Scientist: The surface this antibody covers is mostly helical, with a few loop residues, and mixes charged and nonpolar side chains. It belongs to an anti-sigma factor antagonist from Sphingomonadaceae.

The target sequence is: MDWTVEQRGSALVGRPVGRVDEGTWEAFGARLTEAVGTAAADGRKLIVDFSALDYMSSRGLRAITLARRAADDQGVTIVLAAPNDIMREILAISRYDKIFTVADNVEAAL

The starting antibody Fv is: VH: QITLKESGPTLVKPTQTLTLTCTVSGFSLTDYAVHWIRQPPGKALEWLGVILTKGNVAYNAAFMSRLTITKDNSKNQVVLTMNNMDPVDTATYYCARFDLRIITIDYWGQGTLVTVSS VL: DIQMTQSPSSLSASVGDRVTITCKASQDINTVLAWYQQKPGKAPKLLIYDASNRFTGVPDRFSGSGYGTDFTFTISSLQPEDIATYFCQQQLGRTVTFGQGTKLEIK

Predicted complex (target, then binder):
């Protein structure tokens, strides 16, 4: 799993690439927590761009929940963006649609 | 009409592998996820796992070492395989549909009782 | 995992009575809770989803409410055909857990 970060106006955009599974979920969590801290320091919201993400395990979903708690503590809004059909189903089954804002693409999240 | 029906052996010996088939009708497995859930006699329901529309699976951690869920969309079948059966695995086994519009499990199969004994 | 604690374990009531059953979640599950009816030897039937929404074809006497950790299921006027076990279910975070059930009998 690769990870890239880019500033886009009032947002910090973090983009995981590949899969978040048993081998990558801890690294994903660390990247999210780091990005939350960066967004907090800059006074930006954090957009997590799912456009290159193929799958996420239950531990990956937990990593997002933990990052949300860190973001709340630091005044950072997290928006999930651009999930593919697999990721949309994962978010729906887990009901993360109730606890996160999900945007169709990064532009809609800005 | 939406239906799910579990089929397979009703008696399994300890250490054997259980294979159950859920045959669905009235909807497509390309559009709906399917859960497997069991109920030991007189006890609460236990979630076993789910297979998503694209074939990805998630399992209850308590069972994941001996549990496999697969499907064949063209045959309208979802298959549960559970290795190393034990008498404590005696239960009624259900498959159930996840409805993406209301985002919950809406229809259940009638269930099949599997007894594990010598 | 999120544990669901359901009360009471069993209940006996008369036709026409108001019946109330509760579920408590071990952590905040927002409104991610469903209620099911299960008659002996039969599959569960969905009654209420998302804490308060009646499923298609479910009579108006069945209702649900709650948020966070405390949830209530109500039958406003008990009918003879309502003899069943009722249970709650949560599914937040892909872990699905069920209450132990409430066996409802008619006096």
């Amino acid at each position: 799993m690769d990870w890239t970060v880019e500033q886009r106006g009032s947002a910090l955009v973090g983009r995981p690439v590949g899969r978040v599974d048993e081998g990558t979920w801890e690294a994903f969590g660390a990247r999210l927590t780091e990005a939350v801290g960066t967004a907090a320091a800059d006074g930006r919201k954090l957009i997590v761009d799912f456009s290159a993400l193929d799958y996420m395990s239950s531990r990956g979903l937990r990593a997002i929940t933990l990052a949300r708690r860190a973001a709340d503590d630091q005044g950072v809004t997290i928006v999930l963006a651009a999930p593919n059909d697999i990721m949309r189903e994962i978010l729906a089954i887990s009901r993360y649609d109730k606890i996160f804002t999900v945007a169709d693409n990064v532009e809609a999240a800005l | 009409q939406i239906t799910l029906k579990e089929s397979g052996p009703t008696l399994v010996k300890p250490t054997q592998t259980l294979t159950l088939t859920c045959t669905v009708s009235g909807f497509s497995l390309t559009d709906y996820a399917v859960h497997w859930i069991r109920q030991p006699p007189g006890k609460a329901l236990e979630w076993l796992g789910v297979i998503l529309t694209k074939g990805n699976v998630a399992y209850n951690a308590a069972f994941m070492s001996r549990l496999t869920i697969t499907k064949d969309n063209s045959k309208n079948q979802v298959v549960l395989t559970m290795n190393n059966m034990d008498p404590v695995d005696t239960a009624t086994y259900y498959c159930a549909r996840f409805d993406l519009r209301i985002i919950t499990i809406d229809y259940w199969g009638q269930g099949t009782l599997v007894t594990v004994s010598s | 995992d999120i544990q669901m604690t359901q009360s009471p374990s069993s209940l006996s009531a008369s036709v026409g009575d108001r019946v109330t059953i509760t579920c408590k979640a071990s952590q905040d599950i927002n409104t991610v809770l469903a209620w099911y009816q299960q008659k002996p030897g039969k599959a569960p039937k969905l009654l209420i989803y998302d804490a308060s929404n009646r499923f298609t074809g479910v009579p108006d006497r069945f209702s649900g409410s709650g948020y966070g950790t405390d949830f209530t299921f109500t039958i406003s006027s008990l009918q003879p055909e309502d003899i069943a076990t009722y249970f709650c279910q949560q599914q937040l975070g892909r872990t699905v857990t069920f209450g132990q059930g409430t066996k409802l009998e008619i006096k």

Colleague: The structures and outcomes are all computed, from models of the interface, rather than measured. Antibody residues are marked VH or VL, target residues are unmarked, and numbering runs sequentially along each chain.

Scientist: What does L to Y at VH position 52, in CDR-H2, do?

Colleague: Predicted affinity is far lower. The leucine rests against E89 and I93 on a target helix. Tyrosine may be too bulky there, though the variant cannot be placed reliably.

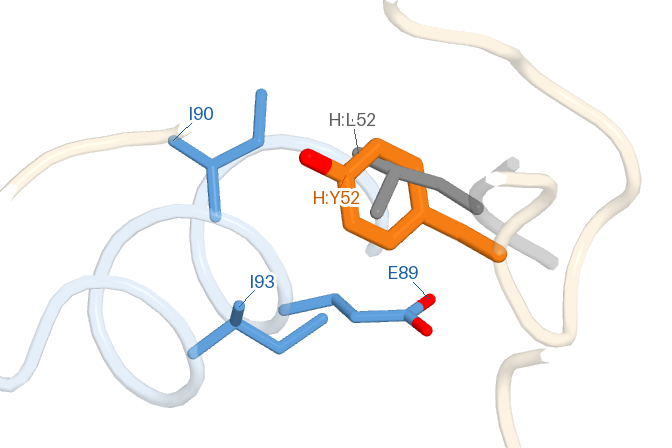
L to Y at VH 52 beside E89, I90 and I93, with the old side chain gray, the new one orange and target residues blue. Only one of the repeated predictions is pictured each time, with dashes for its possible hydrogen bonds; the text counts only contacts that most of the models share.

Scientist: And A to D at VH position 33, in CDR-H1?

Colleague: It scores far below the parent, meaning the best design so far. Alanine only grazes E89 and I93. The variant's position is uncertain, but E89 could plausibly repel an aspartate.

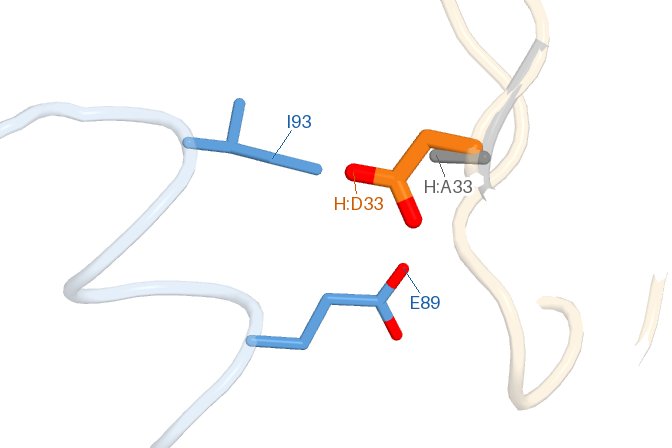
A to D at VH 33 near E89 and I93, overlaid on the parent's pose.

Scientist: What about L to F at VH position 52 with Q to Y at VL position 91, in CDR-L3?

Colleague: That is a far poorer predicted binder, with no dependable pose. The swaps put rings where leucine meets E89 and I93 and where glutamine meets R95. Either could cause crowding.

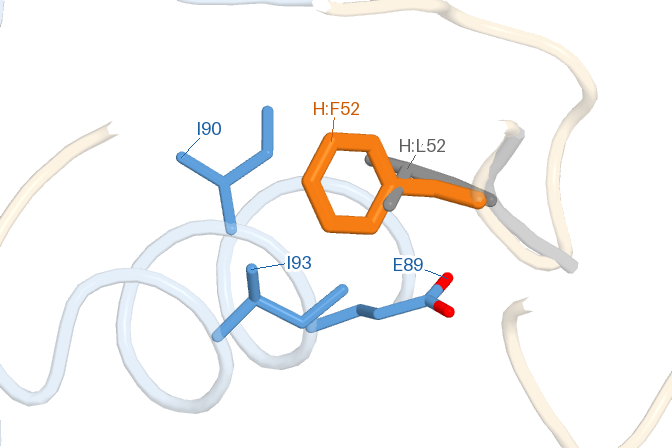
L to F at VH 52 near E89, I90 and I93, overlaid on the parent's pose.

Scientist: And T to K at VH position 53 with Q to T at VL position 91?

Colleague: The pair scores far below the parent. VH T53 hydrogen-bonds to E89 through both backbone and side chain, while VL Q91 lies against R95. The new contacts are uncertain, and neither swap can be singled out.

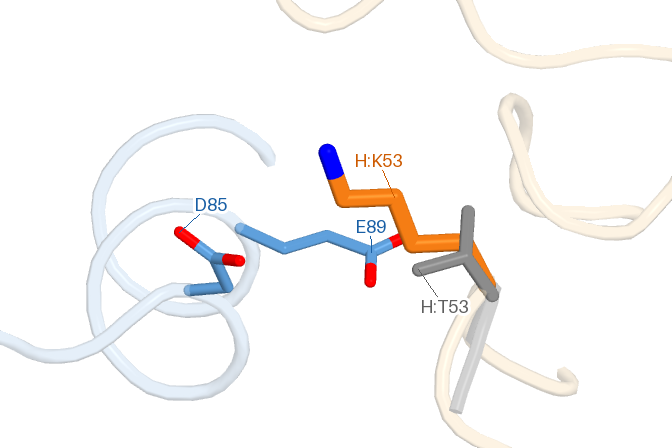
T to K at VH 53 near D85 and E89, overlaid on the parent's pose.

Scientist: How does R to G at VL position 94, in CDR-L3, fare?

Colleague: Predicted affinity is higher, and this becomes the parent. Arginine only brushes S58, and glycine only brushes I93 and S94, so contacts explain little. Losing a large side chain may help the loop settle.

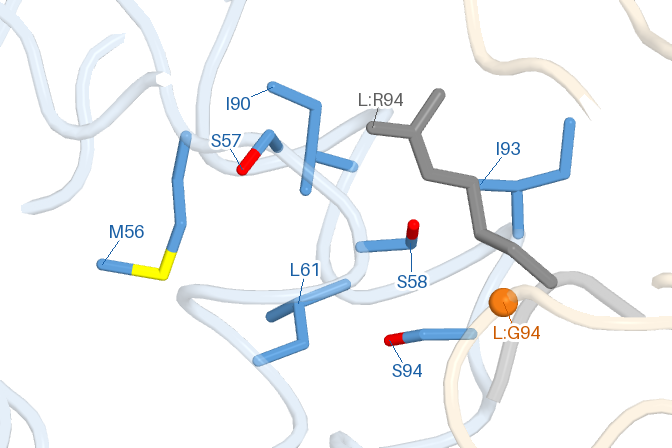
R to G at VL 94, with S58, I93 and S94 among its neighbors.

Scientist: What about F to W at VH position 98 with I to L at VH position 103, both in CDR-H3?

Colleague: They make a better predicted binder, and both carry forward. Tryptophan keeps phenylalanine's contact with I93 and adds A92, while leucine keeps isoleucine's contact with R95 and gives up A92. They may fit the helix better together, but the credit cannot be divided.

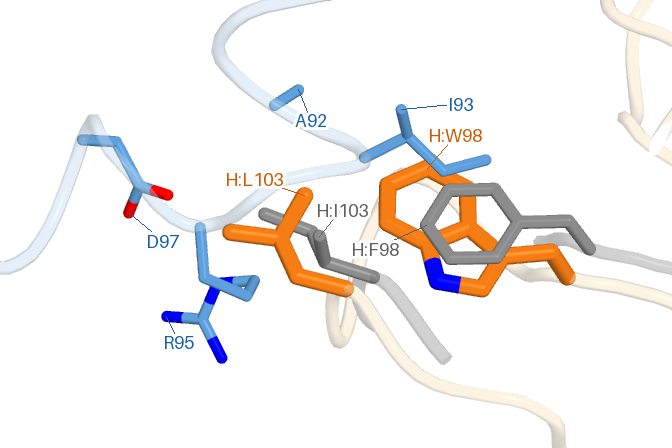
F to W at VH 98 and I to L at VH 103, near A92, I93 and R95.

Scientist: And D to Y at VL position 50, in CDR-L2?

Colleague: Predicted affinity is far lower, and no trustworthy pose emerges. Aspartate forms a salt bridge with R95, which neutral tyrosine cannot replace. That loss is a likely cause.

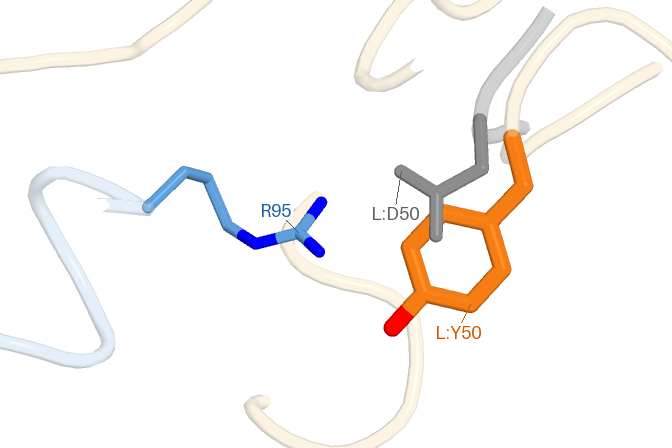
D to Y at VL 50 beside R95, overlaid on the parent's pose.

Scientist: What does T to R at VH position 53 do?

Colleague: It scores about level with the parent, which stays. Arginine keeps the packing and backbone hydrogen bond with E89, trading the side-chain hydrogen bond for a salt bridge. VH M64 also meets E22, without evident benefit.

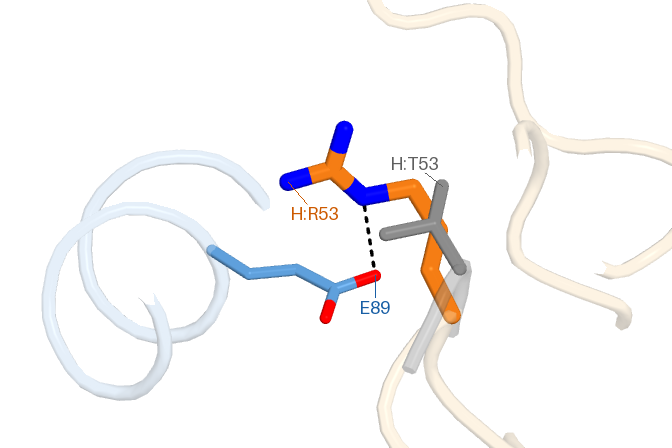
T to R at VH 53 beside E89.

Scientist: And A to L at VH position 58, in CDR-H2?

Colleague: It scores above the parent and replaces it. Alanine has no consistent contact, whereas leucine reaches Y55 and S57 in a target loop. Elsewhere, VH L52 gains I90, VH Y59 makes a backbone hydrogen bond to S58, and VH A61 meets R59. The longer side chain seems to seat this whole stretch.

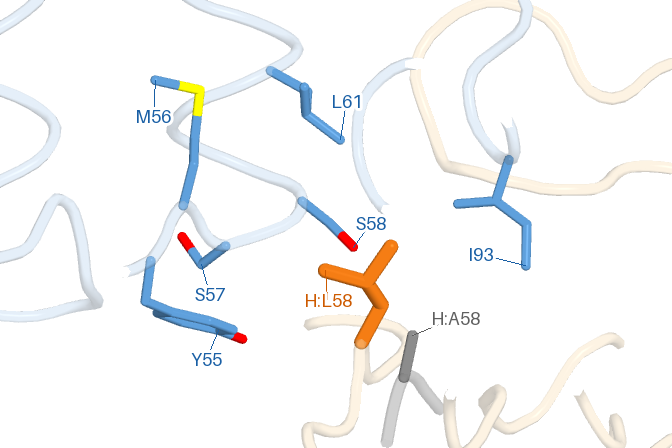
A to L at VH 58, with Y55, S57 and S58 among its neighbors.

Scientist: What about G to L at VL position 93, in CDR-L3?

Colleague: That is a poorer predicted binder. The backbone hydrogen bond with S94 survives, leucine adds packing against T65 and Y96, and VL N30 bonds to the K98 backbone. However, VH Y59 loses S58 and VH A61 loses R59, suggesting that the local gain unseats VH.

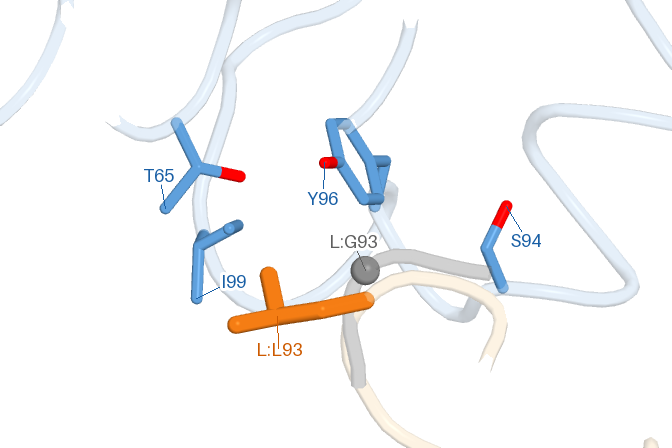
G to L at VL 93 near T65, S94, Y96 and I99.

Scientist: And A to Y at VH position 33 with L to K at VH position 52?

Colleague: Predicted affinity is far lower. Tyrosine presses against I93, while lysine leaves leucine's site on E89, I90 and I93 to hydrogen-bond with S58. Despite some new packing elsewhere, VH T53 loses its backbone bond and packing with E89, and VH K54 loses I86. CDR-H2 appears displaced.

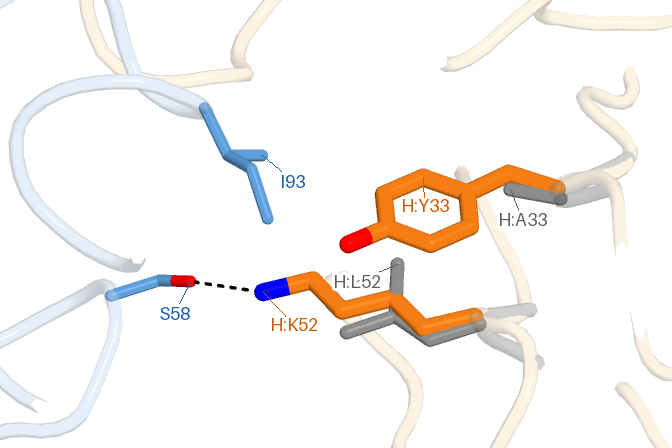
A to Y at VH 33 and L to K at VH 52 near S58 and I93, with the parent overlaid on the new pose.

Scientist: How about T to R at VH position 53 with W to F at VH position 98?

Colleague: Predicted affinity is essentially unchanged, so neither is kept. Arginine again forms a salt bridge with E89. Phenylalanine holds I93 but loses A92, which VH L103 picks up, while VH L58 gains I90 and VL Q91 bonds to the I93 backbone. Tryptophan seems dispensable in this setting.

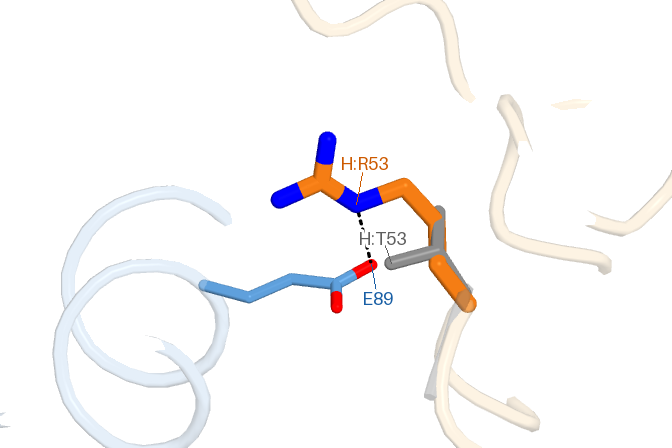
T to R at VH 53 beside E89.

Scientist: What does L to K at VH position 52 do alone?

Colleague: It scores far below the parent, even without the tyrosine at VH 33. Lysine still lies against E89, I90 and I93, but VH K54 loses I86 and VH L58 loses Y55. A charge beside the isoleucines is probably costly, despite the nearby glutamate.

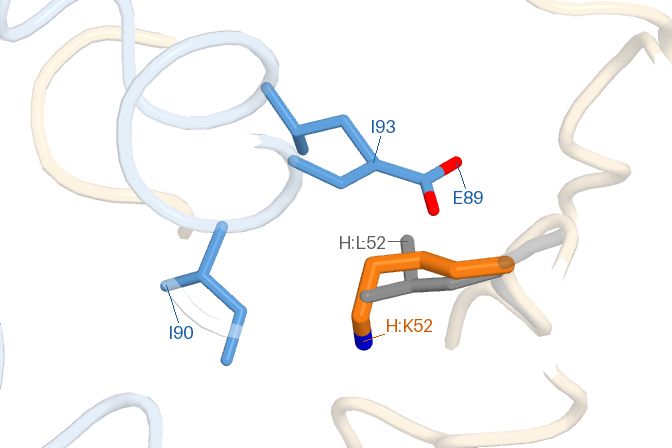
L to K at VH 52 near E89, I90 and I93.

Scientist: And L to T at VH position 58?

Colleague: This trial gives a poorer predicted binder. Threonine gives up Y55 and S57 and merely skims S58, while VH Y59 and VH A61 lose their contacts. Like alanine, it seems too short.

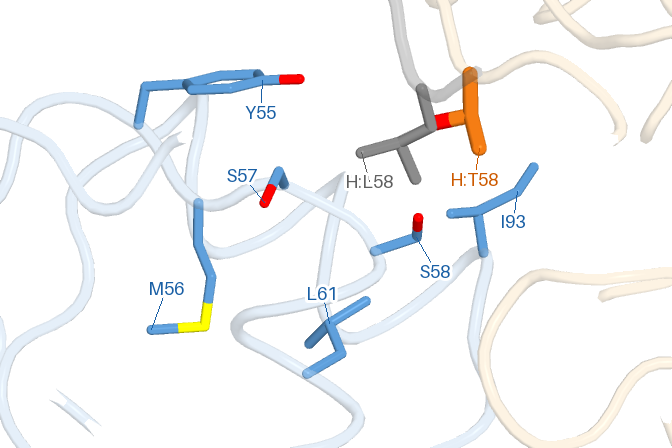
L to T at VH 58, with Y55, S57 and S58 among its neighbors.

Scientist: What about L to M at VH position 100, in CDR-H3?

Colleague: It scores about the same, and the parent stays. Leucine scarcely reaches A92 and methionine makes no lasting contact, so this side chain probably contributes little.

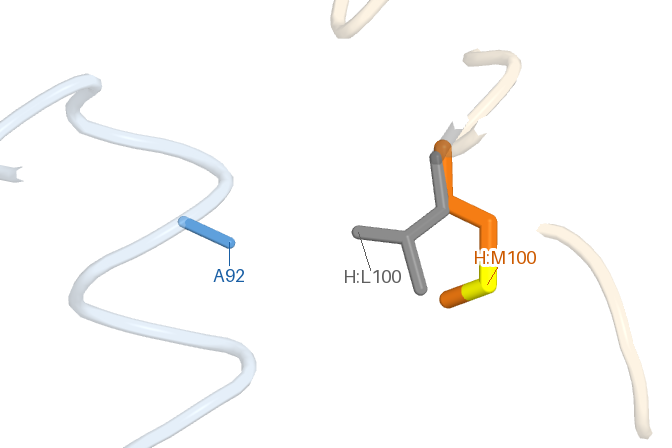
L to M at VH 100 near A92.

Scientist: Which design ranks highest overall?

Colleague: The one combining R to G at VL 94, F to W at VH 98, I to L at VH 103 and A to L at VH 58. Its predicted affinity is far higher than the starting design's, and its interface is modelled with confidence.

Its sequence is: VH: QITLKESGPTLVKPTQTLTLTCTVSGFSLTDYAVHWIRQPPGKALEWLGVILTKGNVLYNAAFMSRLTITKDNSKNQVVLTMNNMDPVDTATYYCARWDLRILTIDYWGQGTLVTVSS VL: DIQMTQSPSSLSASVGDRVTITCKASQDINTVLAWYQQKPGKAPKLLIYDASNRFTGVPDRFSGSGYGTDFTFTISSLQPEDIATYFCQQQLGGTVTFGQGTKLEIK

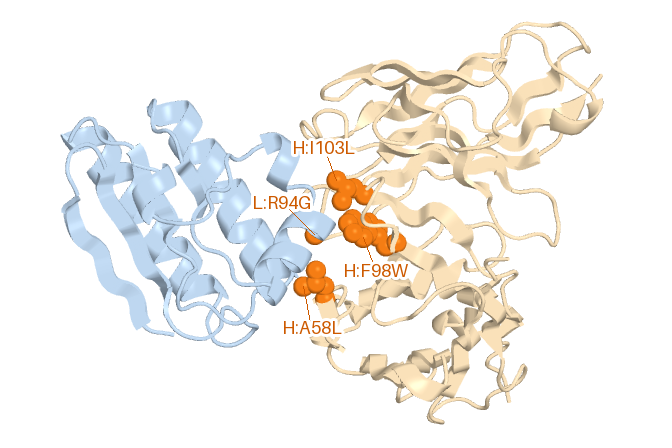
The final complex, with the target pale blue, the antibody pale orange and side chains that differ from the start as orange spheres.

Scientist: So what does this target want from a binder?

Colleague: The predictions favor nonpolar packing around I93, from leucine at VH 52 and an aromatic ring at VH 98, with threonine or arginine at VH 53 bonding to E89. They also favor leucine at VH 58 reaching Y55 and S57, and aspartate at VL 50 pairing with R95, which VH L103 and VL Q91 flank. Glycine is preferred at VL 93 and VL 94.

They argue against rings or lysine at VH 52, aspartate at VH 33, short side chains at VH 58 and tyrosine at VL 50. Added contacts are best judged across the whole interface, since a gain at one loop can come with a loss at another.